The nanobody in these designs covered a patch on a DNA-binding protein from an unclassified Caudoviricetes phage, centred on the end of a helix and the loop that follows it. Every structure and binding effect described here was computed, and none was measured.

Target: MAQKHTPTKAGNNLNQMRIMAGHTQQSLADAAGVSQKTISAIETGRIPFPTIQTAFSLAQALDCEPDDFMEFTFKKKPKTSTKLSSLKKKLSK

Starting nanobody: QVQLVESGGGSVQAGGSLRLSCAASGSTSGIAAMGWYRQAPGKQRELVAAILIAGETFYADFVKGRFTISRDNAKNTVYLQMNSLKPEDTAVYYCKATKRVSPGSTRRDHYWGQGTQVTVSS

Co-folded model of the target and the binder:
Amino acid sequence: MAQKHTPTKAGNNLNQMRIMAGHTQQSLADAAGVSQKTISAIETGRIPFPTIQTAFSLAQALDCEPDDFMEFTFKKKPKTSTKLSSLKKKLSK
Amino acid sequence: QVQLVESGGGSVQAGGSLRLSCAASGSTSGIAAMGWYRQAPGKQRELVAAILIAGETFYADFVKGRFTISRDNAKNTVYLQMNSLKPEDTAVYYCKATKRVSPGSTRRDHYWGQGTQVTVSS
Repeated sequence: MAQKHTPTKAGNNLNQMRIMAGHTQQSLADAAGVSQKTISAIETGRIPFPTIQTAFSLAQALDCEPDDFMEFTFKKKPKTSTKLSSLKKKLSK
Repeated sequence: QVQLVESGGGSVQAGGSLRLSCAASGSTSGIAAMGWYRQAPGKQRELVAAILIAGETFYADFVKGRFTISRDNAKNTVYLQMNSLKPEDTAVYYCKATKRVSPGSTRRDHYWGQGTQVTVSS
């Protein structure tokens, strides 16, 4: 068998968030300013550790925190943590 | 602006099957994805399956090949075929749609249905 990359939790989370956000790999790449190949590599596990810059760009495009797509996180907080108790926000979202 | 109506829920015995439907109406132009979430009593709502308008799908790990999401050619209705149901699948199932705010925008609006109950008896 050929050696294969194993999808990581981060890659699976990115895939989940991208699809439910209504993005193809290319449209997310455009929105985040990264290449489509980079997104594919993260989702398939070929890049198991995206750079901090890439993680922030993807999080900004998906309106989430960088660590939201790197592992399962059941967060109720907004993407900004300017408050001690998670926030206020459920307005138009 | 978008209304989502779920149907197809009900009670079944473990091992049974159900097919959920979600019909979108209203200003459906610009819908980019639709999906199914579920929420059991005392638990957080969790994504079950999602589908892009272009056809790419996502399934949560707990689905383990038992559920299939699909979209009708008209693109305004999605289905969740649920086979080999288990008591732990008991939950209210919600349809969600994601719509682009405008062409070229990265911003999204999200719409939810009212939910349909699925109950699986052992």

Residues are numbered sequentially along each chain, not by an antibody scheme. The target's helix offered the greasy side chains of Ile19 and Met20 among polar Asn15, Gln16 and Arg18, then ran through Ala21 into a loop of Gly22, His23 and Thr24. Each design added mutations to the parent, meaning the best nanobody so far.

## Design 1: Ala50Ser/Thr106Pro

The binder's Ala50, in CDR2, grazed target Ile19 and Met20, while Thr106 in CDR3 rested on target Ala31. With Ala50Ser/Thr106Pro, predicted affinity fell. The complex was too uncertain to assign contacts, but a hydroxyl beside greasy side chains or a proline constraining the loop could have been responsible.

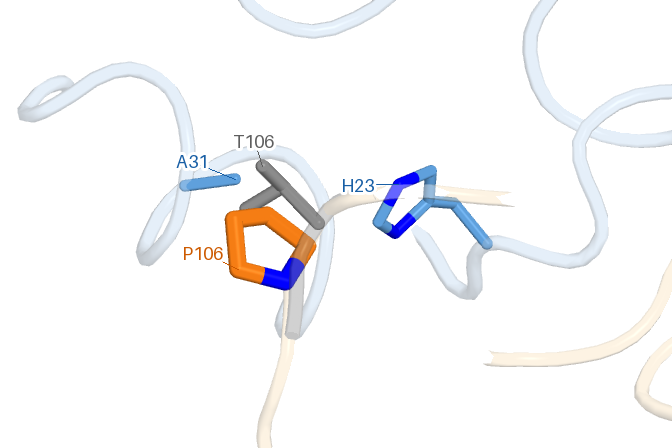
Thr106Pro with target His23 and Ala31, showing the old side chain in gray, the new one in orange and target residues in blue. Each close-up shows one of several predicted models, with close polar atoms joined by dashes; a bond that most other predictions lack is treated as absent in the text.

## Design 2: Ala33Gly/Thr57Ile

In CDR1, Ala33 sat against target Met20, and CDR2's Thr57 only brushed target Ile19. The pair was flagged for a possible loss of predicted affinity. No reliable binding position emerged, leaving the cause unexplained.

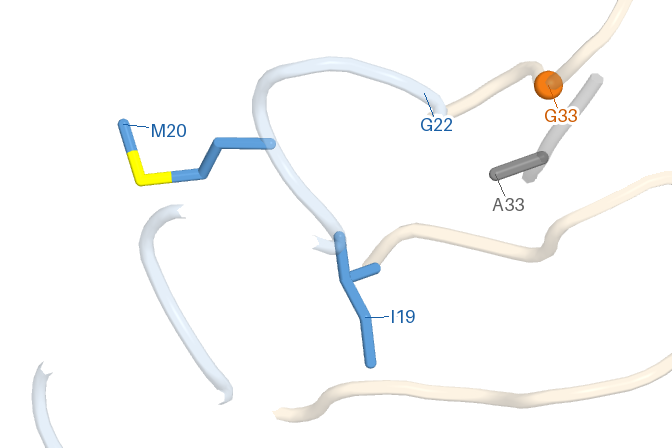
Ala33Gly with target Ile19, Met20 and Gly22.

## Design 3: Glu56Tyr/Phe58Val

CDR2's Glu56 formed a salt bridge with target Arg18 and touched Ile19, though it also lay near the target's like-charged Glu43. Binder Phe58 covered target Asn15, Gln16 and Ile19. Predicted binding after these mutations was, tentatively, much reduced. The new contacts were unresolved, but tyrosine cannot keep a salt bridge, which may have contributed.

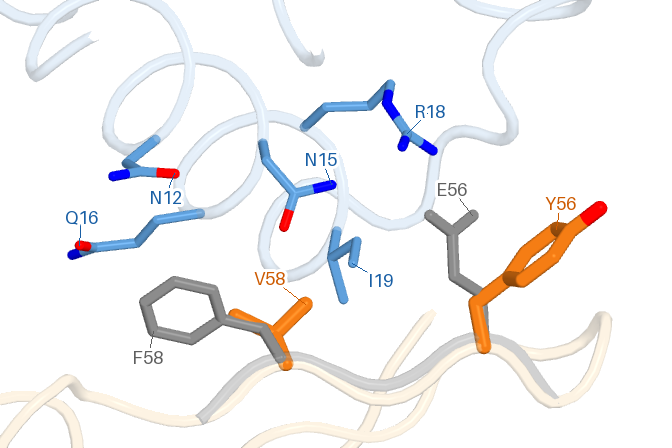
Glu56Tyr/Phe58Val overlaid on the parent's pose, with target Asn15, Gln16, Arg18 and Ile19.

## Design 4: Met34Val/Thr98Ile

The binder's Met34 made glancing contact with target Met20. CDR3's Thr98 hydrogen-bonded to the backbone of that methionine and leaned on target Ala21. With both replaced, predicted affinity dropped sharply, and the nanobody could not be placed reliably. Isoleucine lacks threonine's hydroxyl, so a lost hydrogen bond is one plausible cause.

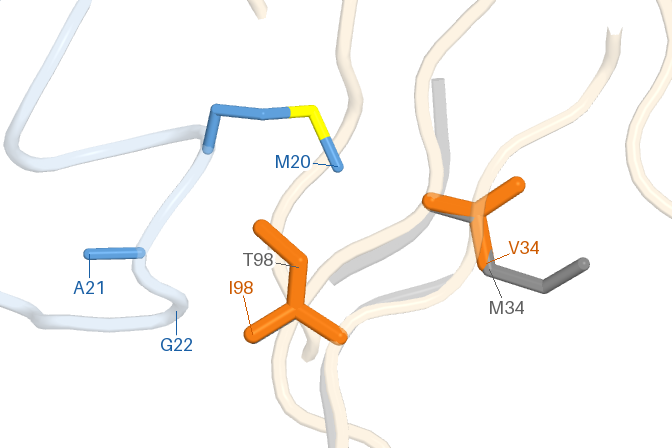
Met34Val/Thr98Ile overlaid on the parent's pose, with target Met20, Ala21 and Gly22.

## Design 5: Ala33Ile/Ala50Ile/Ile51Phe

Binder Ala33 touched target Met20, Ala50 skimmed Ile19 and Met20, and Ile51 just reached Ile19. The prediction flagged a possible large affinity loss, with no dependable arrangement of the chains. All three side chains grew, so the nanobody may have had too little room for the helix.

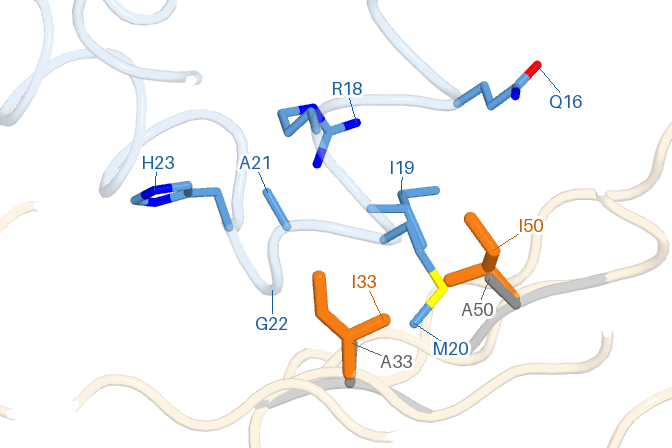
Ala33Ile and Ala50Ile overlaid on the parent's pose, with target residues including Ile19 and Met20.

## Design 6: Ala33Leu/Phe58Leu

Binder Ala33 met target Met20, and the Phe58 ring lay across target Asn15, Gln16 and Ile19. Modelled binding with leucine at both sites looked much weaker, and its geometry was unclear. Crowding at position 33 would fit, although the lost ring could also have mattered.

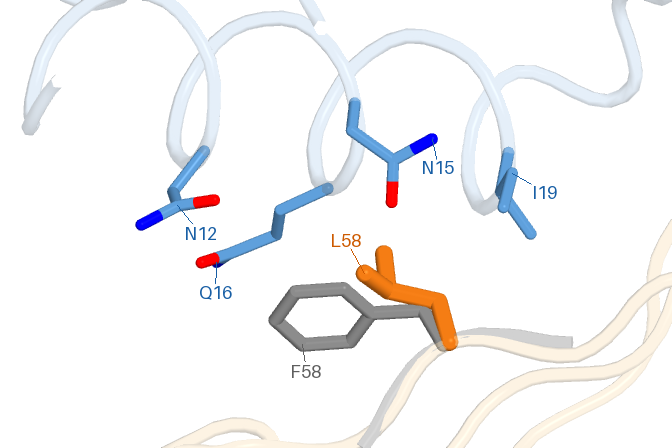
Phe58Leu overlaid on the parent's pose, with target Asn12, Asn15, Gln16 and Ile19.

## Design 7: Gly35Pro/His110Arg

The binder's Gly35 lay at the fringe of target Met20, and His110 had no lasting contact with the target. With Gly35Pro/His110Arg, expected affinity fell steeply. There were no trustworthy contacts to explain this, though proline removes a backbone NH and may have disturbed the nanobody's own strand.

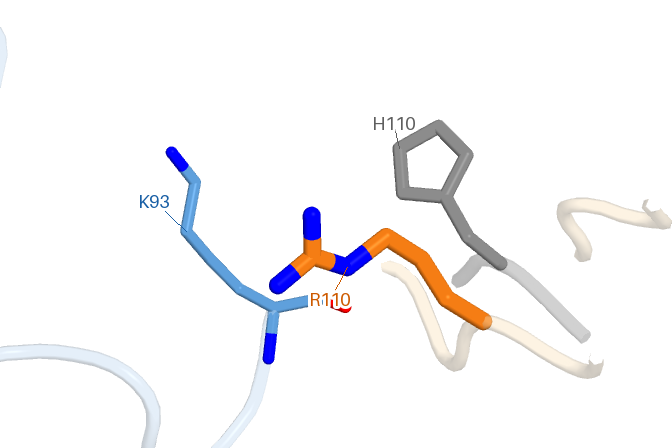
His110Arg overlaid on the parent's pose, with target Lys93.

## Design 8: Ala32Arg/Thr98Asn/Thr106Val

Binder Ala32 sat on target Gly22, Thr98 bonded to the Met20 backbone beside Ala21, and Thr106 touched target Ala31. This trio drew a flag for a large predicted loss and gave no settled complex. Arginine may have been too bulky beside the loop, or asparagine, though polar, may have missed threonine's bonding geometry.

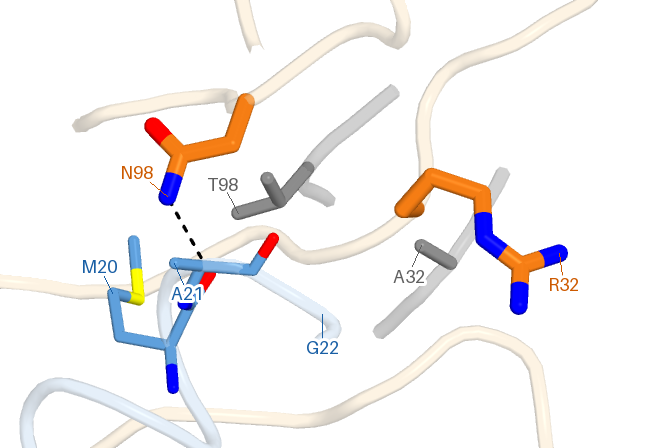
Ala32Arg and Thr98Asn with target Met20, Ala21 and Gly22.

## Design 9: Ile51Pro/Phe58Ile

In CDR2, Ile51 lightly touched target Ile19, while Phe58 spanned target Asn15, Gln16 and Ile19. Binding after this pair was tentatively predicted to be far weaker. The interface could not be resolved. Proline may have distorted the start of CDR2, but its effect was inseparable from the change at 58.

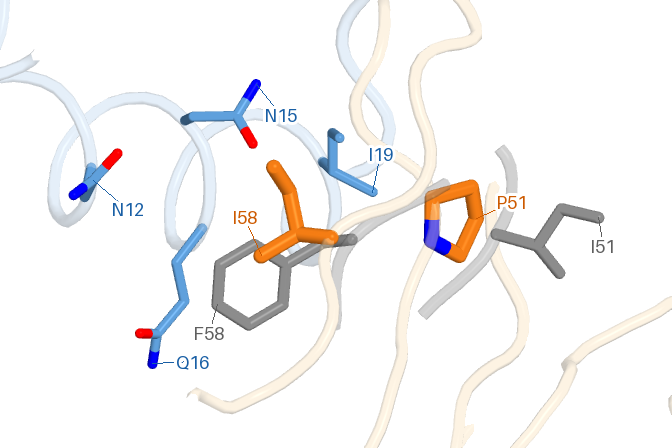
Ile51Pro/Phe58Ile overlaid on the parent's pose, with target Asn12, Asn15, Gln16 and Ile19.

## Design 10: Ala33Gly/Leu52Asn

Binder Ala33 contacted target Met20, and CDR2's Leu52 nestled against target Ile19, Gly22, His23 and Thr24. With Ala33Gly/Leu52Asn, predicted affinity rose, and this design became the parent.

Asn52 stayed against Ile19 and Gly22 and added a hydrogen bond to the His23 backbone. Gly33 grazed Ile19, Met20 and Gly22, and binder Glu56 was no longer close to target Glu43. Where a helix ends, exposed backbone groups can reward a small amide more than a hydrocarbon. Since Ala33Gly had also appeared in the weaker design 2, Asn52 is the likelier contributor, but it was never tested alone.

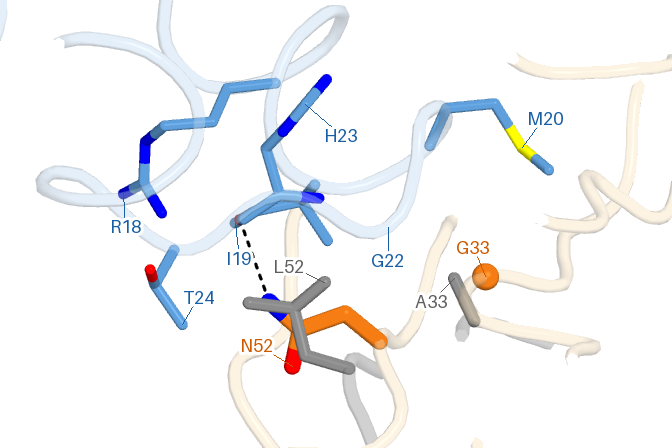
Ala33Gly/Leu52Asn with target Ile19, Met20, Gly22, His23 and Thr24.

## Design 11: Gly35Met/Phe58Gln

The new parent's Gly35 hardly reached target Met20, and Phe58 still covered target Asn15, Gln16 and Ile19. The calculation flagged a possible large loss of affinity and left the binding position in doubt. Glutamine might suit polar neighbours, but methionine may have overfilled the space beside Met20.

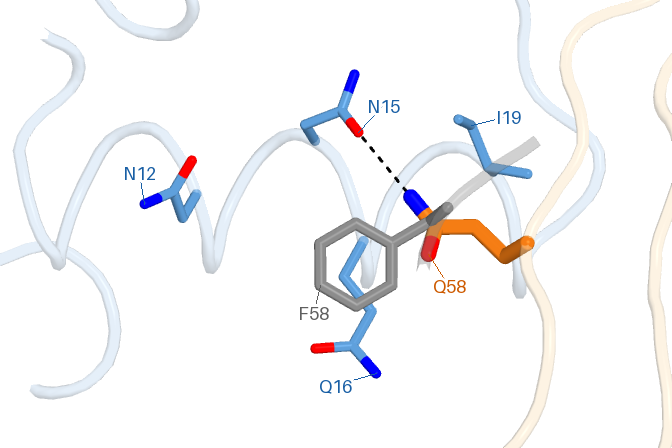
Phe58Gln with target Asn12, Asn15, Gln16 and Ile19.

## Design 12: Gly33Arg/Asn52His

Binder Gly33 skirted target Ile19, Met20 and Gly22, while Asn52 touched Ile19 and Gly22 and bonded to the His23 backbone. Predicted binding after these mutations appeared greatly reduced, with no clear contacts to inspect. Arginine probably needed more room than position 33 offered, and histidine may not have reproduced the amide's hydrogen bond.

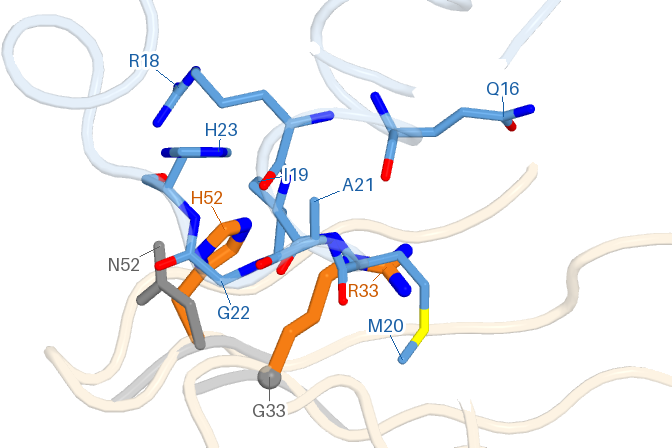
Gly33Arg/Asn52His overlaid on the parent's pose, with target Ile19, Met20, Gly22 and His23.

## Design 13: Ala32Val/Glu56Val/Thr106Asn

The binder's Ala32 rested on target Gly22, Glu56 paired with Arg18 and touched Ile19, and Thr106 met target Ala31. With these three mutations, computed affinity fell a long way, and the complex was poorly defined. As in design 3, the charge facing Arg18 was gone, a plausible but unisolated cause.

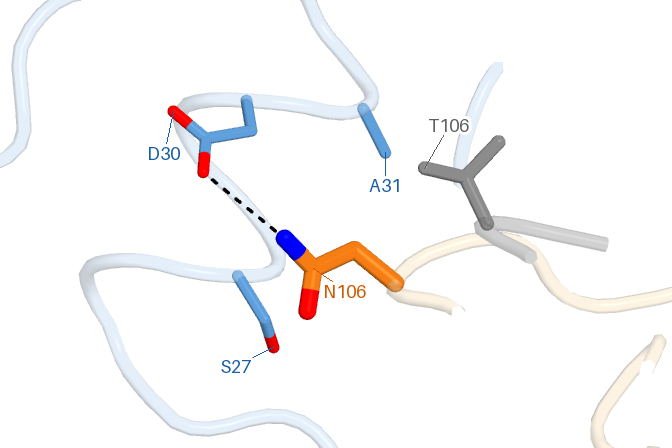
Thr106Asn with target Ser27, Asp30 and Ala31.

## Design 14: Gly33Leu/Ala50Leu

Binder Gly33 lay lightly against target Ile19, Met20 and Gly22, and Ala50 now sat firmly on Met20. The two leucines were flagged for a large predicted loss, without a credible binding position. Matching grease with grease helps only where there is space, and Met20 probably filled that space already.

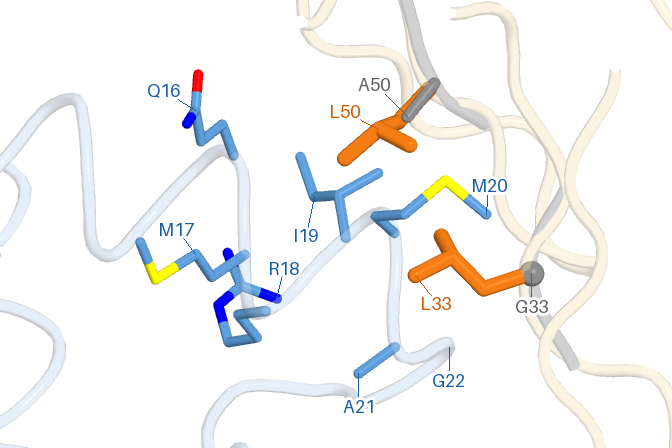
Gly33Leu/Ala50Leu overlaid on the parent's pose, with target residues including Ile19 and Met20.

## Design 15: Ala54Val/Phe58Thr

CDR2's Ala54 had no consistent target contact, while Phe58 lay over target Asn15, Gln16 and Ile19. Predicted binding after Ala54Val/Phe58Thr was, tentatively, improved, and both mutations were carried forward.

Val54 reached target Thr24. Thr58 still touched Gln16 and Ile19 and now hydrogen-bonded to Asn15, while the backbone of binder Tyr59 gained a hydrogen bond to target Gln16. A short polar side chain may have suited this partly polar stretch of helix, offering a bond that valine, leucine and isoleucine could not and a more compact fit than glutamine. Those alternatives all came with other mutations, however, and Val54 may share the credit here.

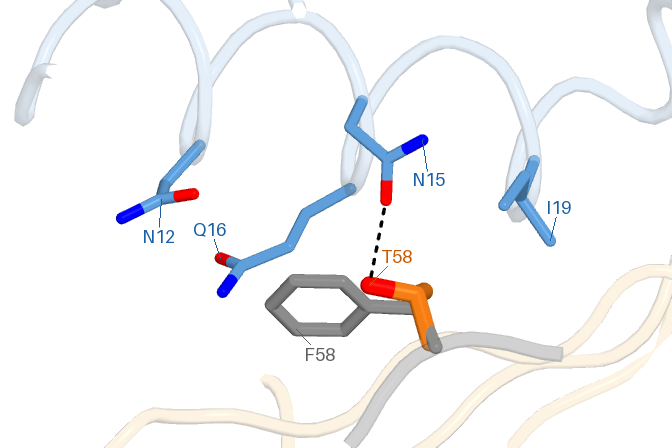
Phe58Thr with target Asn12, Asn15, Gln16 and Ile19.

## Design 16: Thr57Ile/Arg108Leu/Asp109Glu

Binder Thr57 brushed target Ile19. CDR3's Arg108 hydrogen-bonded to the target's Ala21 backbone and to His23, which it also lay against, while Asp109 had no steady partner on the target. With all three mutations, predicted affinity rose, and they were kept.

The nanobody shifted on the target. Leu108 settled against Ala21 and Asp63, with a backbone hydrogen bond to Asp63. Ile57 still only brushed Ile19, and Glu109 found no lasting contact. Binder Ala32 moved from Gly22 to Ala21, Asn52 added a bond to the Ile19 backbone, and Thr98 closed against Met20. Binder Tyr37 lost its contact with Met20, as did Ala50 with Ile19. Leu108 may have encouraged a better overall fit, but no design separated the three mutations.

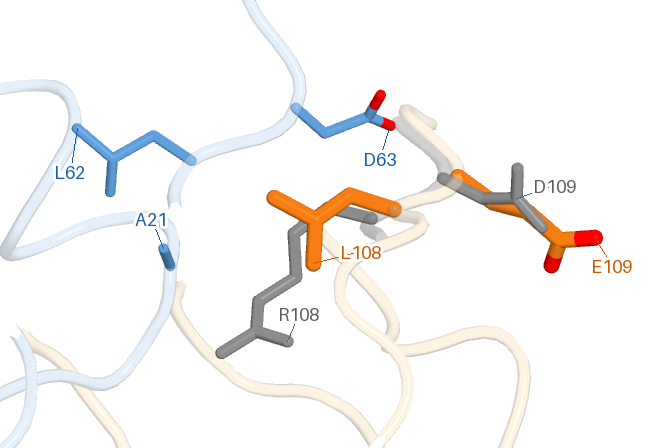
Arg108Leu/Asp109Glu with target Ala21, Leu62 and Asp63, and the old binder overlaid on the new pose.

## The resulting nanobody

Design 16 was the best overall, carrying Ala33Gly/Leu52Asn/Ala54Val/Thr57Ile/Phe58Thr/Arg108Leu/Asp109Glu. Its predicted binding was far better than the starting nanobody's, though the modelled interface was only moderately certain.

Final nanobody: QVQLVESGGGSVQAGGSLRLSCAASGSTSGIAGMGWYRQAPGKQRELVAAINIVGEITYADFVKGRFTISRDNAKNTVYLQMNSLKPEDTAVYYCKATKRVSPGSTRLEHYWGQGTQVTVSS

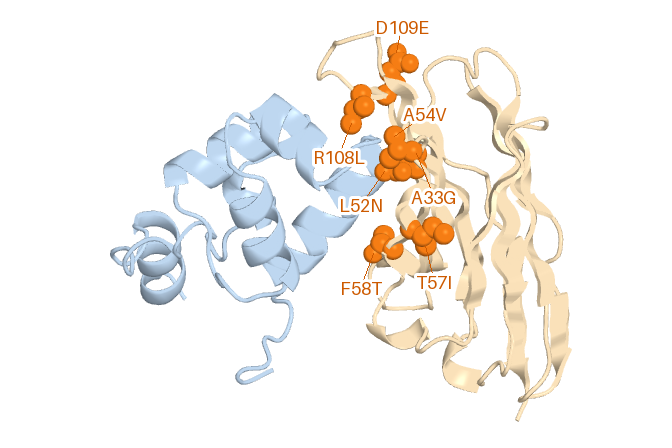
The whole final complex, with the target in pale blue, the binder in pale orange and side chains that differ from the start as orange spheres.

## What this target wants

The predictions favored a binder that left room for target Ile19 and Met20 and hydrogen-bonded to the backbone around them. That meant small residues at binder positions 32, 33 and 50. In the final model, Ala32 touched Ala21, Gly33 bonded backbone to backbone with Met20, and Ala50 joined Lys96 against that methionine. Short polar side chains supplied further bonds: Asn52 to the Ile19 and His23 backbone, Thr98 to the Met20 backbone, and Thr58 to Asn15.

Around this centre, the models favored complementary charges, with binder Glu56 facing target Arg18 and binder Arg107 facing target Asp63. Binder Arg100 also bonded to the Ala21 backbone. Hydrophobic side chains fitted at the edges, with Leu47 on target Gln16, Val54 on Thr24, and Leu108 on Ala21 and Asp63.

The predictions disfavored designs with added bulk at binder positions 32, 33, 35 or 50, proline at 35, 51 or 106, or replacements for Glu56 or Thr98. Because every design changed several residues at once, these are patterns across combinations, and the cost of any single mutation remains uncertain.